The binder covers a patch of a SET domain-containing protein from Serendipita, made up of an exposed strand, the loop leading into it and a neighbouring turn. The starting design, a 66-residue minibinder, pairs its second strand with the target's strand and lays its first helix alongside. All structures and outcomes here are predictions, and real binding may differ.

Target sequence: MGRVPKNWPNDIQYIENPVYHSSVPSNGMALLKSAQPNERGITVMASPSEKWTHIERISTTGHPACGQLGLFASKKIPPHTMVLWYLGQVHGESRNSSDYDLSLIKTSDGINIGVDAQFQGNEARCLNDYRGIAERPNAVFKEGRTERGELRMSVWTGSKAVIKGQELLVSYGKGWWSARRTEAQQEA

Starting binder, the first lead: MRTIRIRLRRDPRTNNLTAHPLTGDVTDDDLRAIYAYVGARAADFRAYFRRNGPETPIEVPVPDPN

Here is the predicted structure of the unmutated complex.
Amino acid sequence: MGRVPKNWPNDIQYIENPVYHSSVPSNGMALLKSAQPNERGITVMASPSEKWTHIERISTTGHPACGQLGLFASKKIPPHTMVLWYLGQVHGESRNSSDYDLSLIKTSDGINIGVDAQFQGNEARCLNDYRGIAERPNAVFKEGRTERGELRMSVWTGSKAVIKGQELLVSYGKGWWSARRTEAQQEA
Amino acid sequence: MRTIRIRLRRDPRTNNLTAHPLTGDVTDDDLRAIYAYVGARAADFRAYFRRNGPETPIEVPVPDPN
Repeated sequence: MGRVPKNWPNDIQYIENPVYHSSVPSNGMALLKSAQPNERGITVMASPSEKWTHIERISTTGHPACGQLGLFASKKIPPHTMVLWYLGQVHGESRNSSDYDLSLIKTSDGINIGVDAQFQGNEARCLNDYRGIAERPNAVFKEGRTERGELRMSVWTGSKAVIKGQELLVSYGKGWWSARRTEAQQEA
Repeated sequence: MRTIRIRLRRDPRTNNLTAHPLTGDVTDDDLRAIYAYVGARAADFRAYFRRNGPETPIEVPVPDPN
């Protein structure tokens, strides 16, 4: 059991590995746990090379997530860097009430598998959408496989470095953004 | 047990490792074995490439088919 990060919420379980829910079908478990060759080769995604980020409570009044947590660079992060995994409960069901559910992969028979960080996850759950904060995101989600072949969602910097103290920002789906934007943007 | 010759490469920007077989008779099970081989040694390969350029052919041991 690893150390819980500073500022971690009391009611969210901090995890260092994915937690697999019983709703993941057996063919989904196979896809998730085993390397799947693509085209003519294989790609082993980089692991985080160091601890790049920390979470902070946002106090900026114009920020759409003011009063909530954000993810911030603890040191300069170079371009094209693997920052951290997005960890949570991996599931094969509908999680429409969750603000922390990301699509991961779809089985051949049509089951959508997601990673949901609503009640268990790591610092990546604190990533905010760039809209209302910056002109563009400075981080992206990428699906990829660990050195052992396990499929995960990951967080990467883009073509520009992220400077120490800067918030990491991604682009979420329009549905999530619209709900958050209506509440926060009307007050900015 | 047999060997498969691959081209192993490190992307210097992302640090991802990619492996492509240099022979044409490689099965999906062979590729899974190559993945496991490279993944288990990923730190060593990345260190090697930081000193020795971005790619090299290597021979990977894989199980014989049954």

What happens with histidine in place of Arg32, a binder helix residue that rests against the target's Pro37? The design ranks far lower. Histidine only grazes the target's Ser34, and may be too short to follow the loop as arginine does.

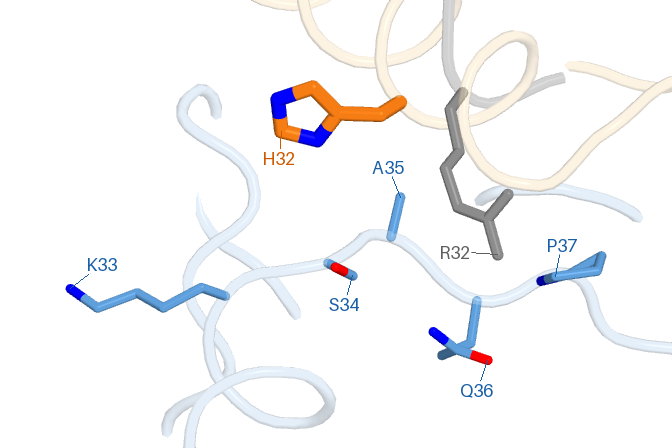
Histidine in place of Arg32 near target residues Lys33 to Pro37, with the old side chain gray, the new one orange and the target blue. The close-ups each come from a single predicted structure, whose polar contacts are dashed; the text counts only contacts that most of the models share.

How does leucine fare in place of Ala19, a binder strand residue that touches the target's Ile42 and forms a backbone hydrogen bond with it? It ranks much lower, and the complex cannot be predicted with confidence. A larger side chain probably crowds the paired strands.

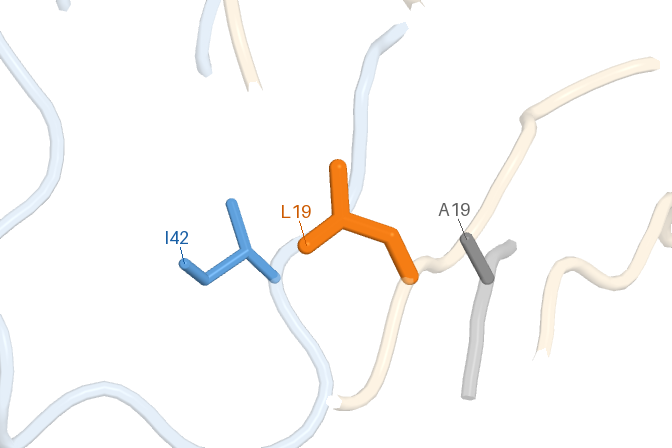
Leucine in place of Ala19, beside the target's Ile42.

And histidine in place of Arg13, which leans on the target's His80 from a binder loop? The ranking is essentially unchanged, and the starting design stays the current lead. Histidine makes the same contact, which suggests that arginine's charge is not needed here.

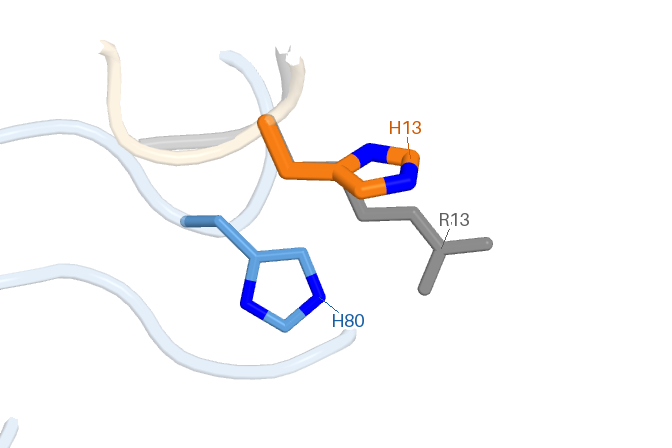
Histidine in place of Arg13, beside the target's His80.

Gly39 in the binder's helix just brushes the target's Glu147, so what does alanine do in its place? This design ranks far lower, with no reliable placement on the target. The helix may pass too close to admit even a methyl group.

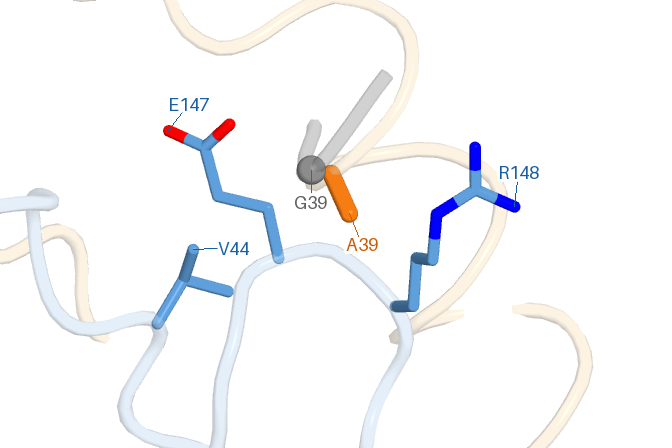
Alanine in place of Gly39, with the target's Val44, Glu147 and Arg148.

How does lysine in place of Arg32 compare at the spot facing the target's Pro37? It ranks well below the current lead. Lysine only skims the target's Ala35 and Gln36. Elsewhere, binder Asn16 gains contact with target Thr43 and binder Val38 with target Val44, while binder Tyr35 stops packing against Thr43. Positive charge alone seems insufficient.

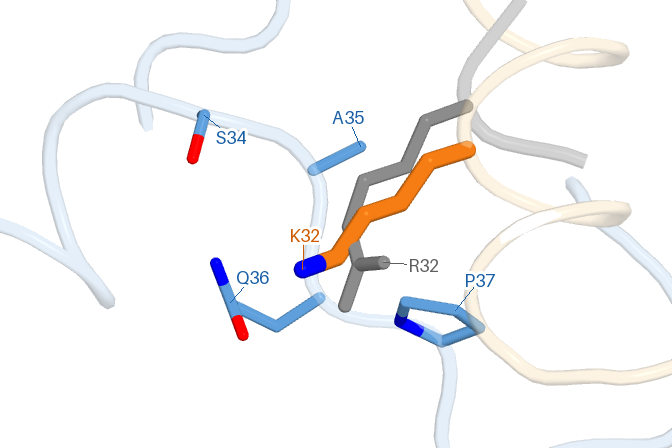
Lysine in place of Arg32, with target residues Ser34 to Pro37.

What about glutamine in place of Pro21, a binder strand residue in light contact with the target's Arg40 and Gly41? The design ranks much lower and its binding position is uncertain. Such faint contacts do not explain the drop, but proline's rigid ring may help shape the binder's backbone.

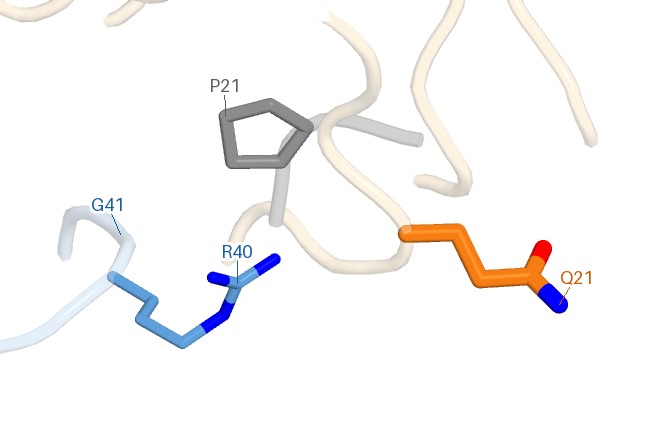
Glutamine in place of Pro21, overlaid on the lead's pose, with the target's Arg40 and Gly41.

Asn15 on the same binder strand grazes the target's Ala46, so what follows from tryptophan in its place? The result ranks far lower, without a dependable model of the complex. The contacts offer little explanation, though asparagine may suit the bend out of the preceding loop better than a bulky ring does.

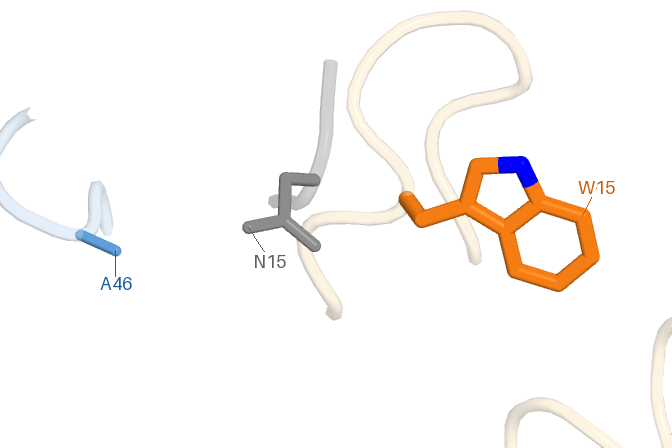
Tryptophan in place of Asn15, near the target's Ala46.

What comes of alanine in place of the binder's Tyr35? This helix tyrosine nestles among the target's Ala35, Ile42, Thr43, Val44 and Gly149, and hydrogen-bonds to the backbone of Thr43, Arg145 and Thr146. The design ranks far lower, and no convincing complex emerges. Alanine presumably leaves this pocket empty and its backbone groups without a partner.

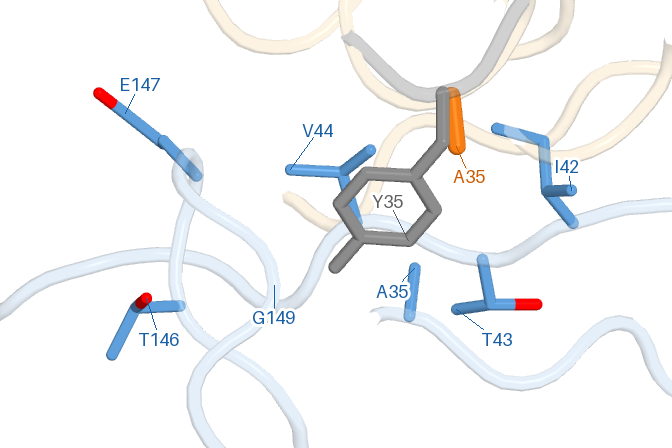
Alanine in place of Tyr35, overlaid on the lead's pose, with target residues including Ile42, Val44, Thr146 and Gly149.

How does the binder respond to leucine in place of Gly39, which lightly touches the target's Glu147? It ranks much lower, with its position on the target unresolved. Together with the alanine result, this suggests there is no room for a side chain here.

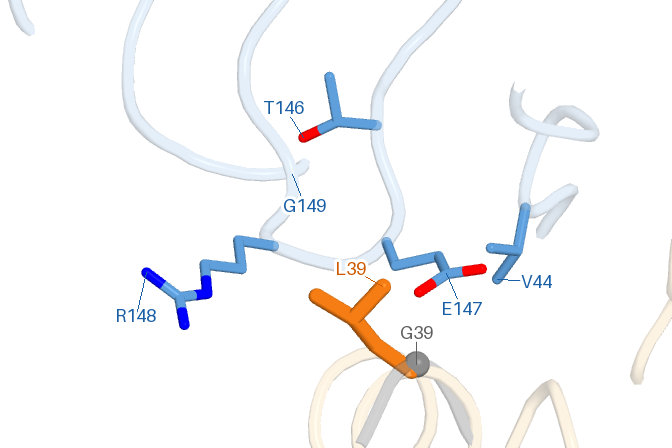
Leucine in place of Gly39, overlaid on the lead's pose, with the target's Val44 and Thr146 to Gly149.

What does tyrosine do in place of Asn16, whose side chain reaches from the binder's strand to hydrogen-bond with the backbone of target Ala46? This design ranks far below the current lead and is not confidently placed. Tyrosine's hydroxyl probably extends too far to reproduce the short amide's bond.

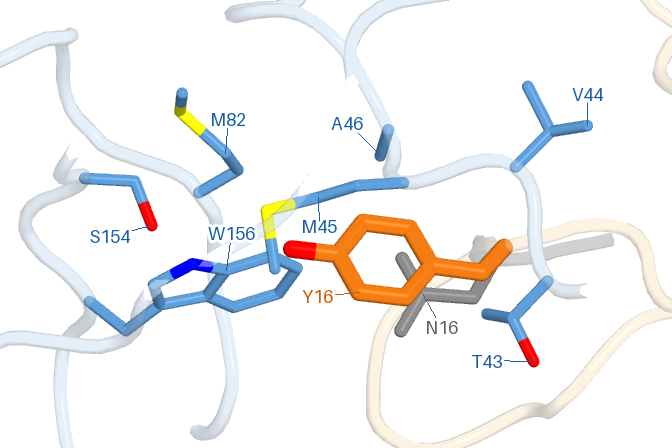
Tyrosine in place of Asn16, overlaid on the lead's pose, with target residues including Thr43 to Ala46 and Trp156.

Where does valine in place of Arg32, the binder's contact with target Pro37, leave the design? It ranks lower, though by less than with histidine or lysine. Valine barely reaches the target's Ser34 and Ala35. Why it costs less is unclear from the contacts.

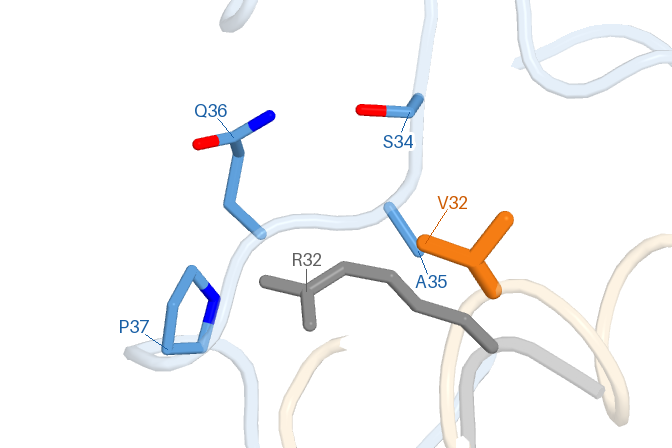
Valine in place of Arg32, with target residues Ser34 to Pro37.

What is the effect of glycine in place of the binder's Pro21, at the fringe of target Arg40 and Gly41? The design ranks much lower, and its predicted placement is doubtful. Since glutamine also fares poorly, the likelier cause is the loss of proline's backbone restraint rather than side-chain size.

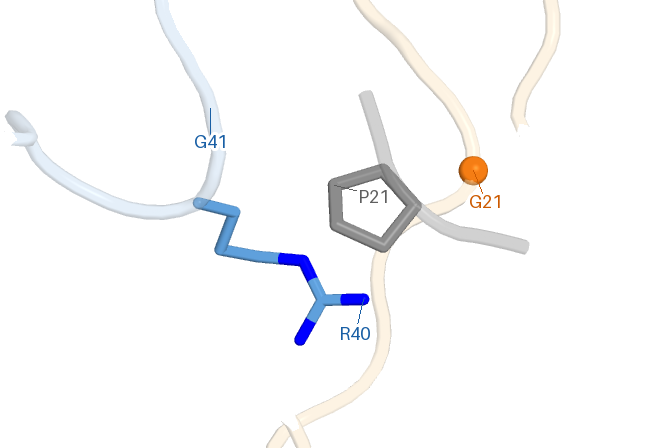
Glycine in place of Pro21, overlaid on the lead's pose, with the target's Arg40 and Gly41.

How does methionine do in place of the binder's Arg32, against target Pro37? It ranks far lower and yields no trustworthy complex. Neither length nor charge alone replaces arginine, so its combination of reach and a flat, polar tip may be what suits this loop.

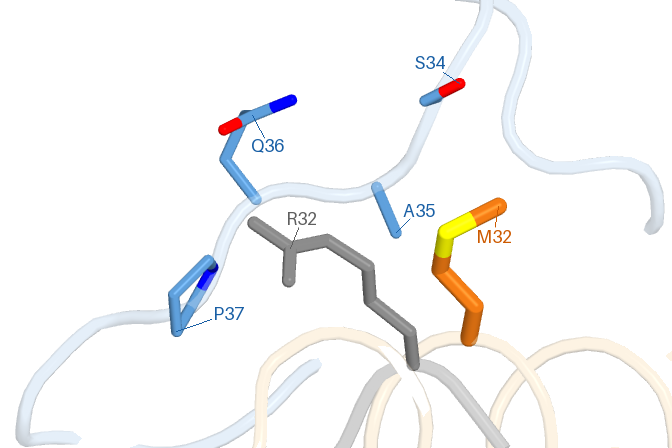
Methionine in place of Arg32, with target residues Ser34 to Pro37.

What happens with glycine in place of Ala19, the binder residue that both packs against target Ile42 and pairs with its backbone? The design ranks higher and becomes the current lead. The backbone hydrogen bond survives without the side-chain contact, while binder Leu31 now meets target Gly41 and binder Val38 meets Ile42. Removing the methyl group probably lets the helix settle closer, which also fits the poor result with leucine.

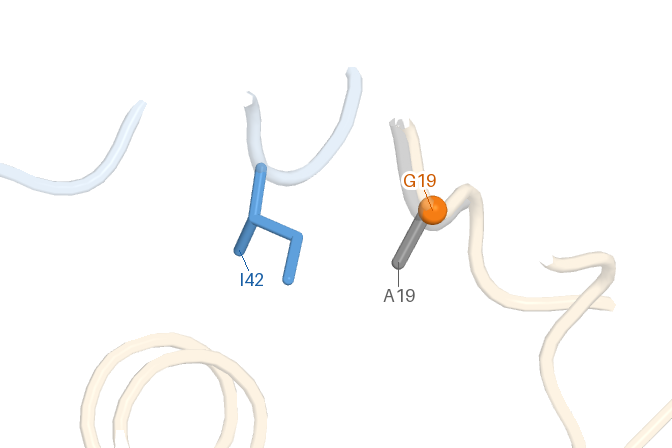
Glycine in place of Ala19, beside the target's Ile42.

With Gly19 retained, what does histidine do in place of the binder's Tyr35, which fills the pocket between target Ile42, Val44 and Gly149 and bonds to the surrounding backbone? It ranks higher and takes over as the current lead. Histidine sits against the target's Ile42, Val44, Arg145 and Gly149, keeping only the hydrogen bond to the Thr146 backbone. Binder Leu31 gains packing with target Ile42, and binder Val38 with target Val44. A smaller polar ring seems to occupy the pocket, as alanine cannot, while letting its neighbours close in.

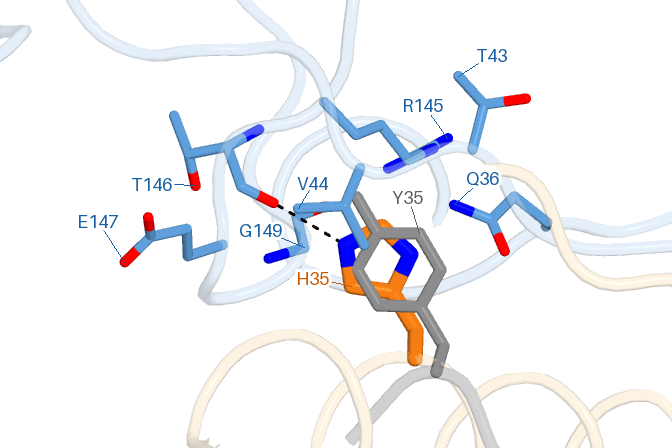
Histidine in place of Tyr35, with target residues including Thr43, Val44 and Arg145 to Glu147.

And arginine in place of the binder's His35, which lies in that pocket bonded to target Thr146? This design ranks lower, so histidine stays. Arginine touches the target's Ala35, Ile42 and Arg145, but the Thr146 bond disappears and binder Val38 loses contact with target Val44. Its positive charge also comes close to that of Arg145, so repulsion probably adds to a poorer fit.

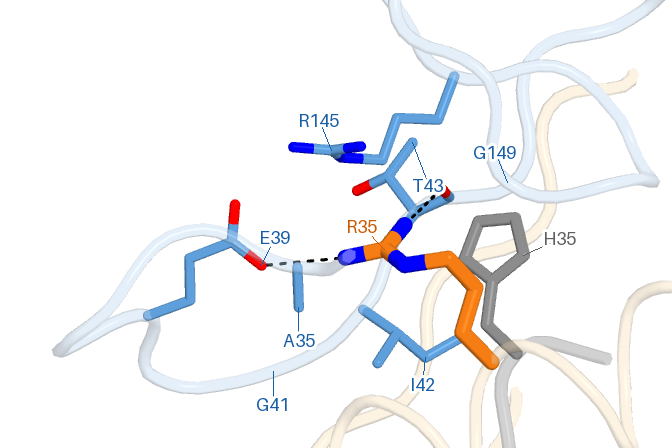
Arginine in place of His35, with target residues including Ala35, Ile42 and Arg145.

The best design overall carries two substitutions, glycine in place of Ala19 and histidine in place of Tyr35. It ranks higher than the start, and its interface is predicted with confidence.

Final binder: MRTIRIRLRRDPRTNNLTGHPLTGDVTDDDLRAIHAYVGARAADFRAYFRRNGPETPIEVPVPDPN

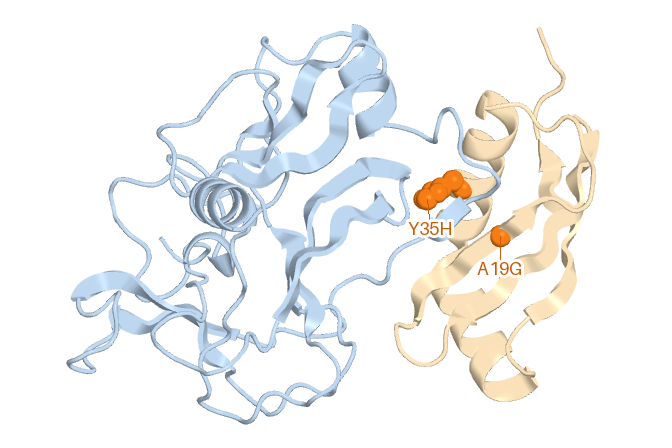
The final complex, with the target pale blue, the binder pale orange and the substituted positions as orange spheres.

What, then, does this target want? The predictions favor a binder strand paired closely with the target's, with binder Leu17 and Gly19 bonding to the backbones of target Val44 and Ile42, and a short amide at binder position 16 reaching the backbone of target Ala46. On the binder's helix, hydrophobic Leu31, Ile34 and Val38 gather around target Ile42, while a compact, hydrogen-bonding ring at position 35 fills the pocket beside target Thr146. Binder Arg46, never varied here, adds a bond to the Val44 backbone and a salt bridge with target Glu147.

Within the binder, the predictions also favor keeping glycine at 39, proline at 21 and arginine at 32, which in the final design rests on target Ser34 instead of Pro37. Position 13 accepts either arginine or histidine. They disfavor added bulk at 19 and 39, large aromatic rings at 15 and 16, and, at 35, either a side chain too small to fill the pocket or a positive charge next to the target's Arg145.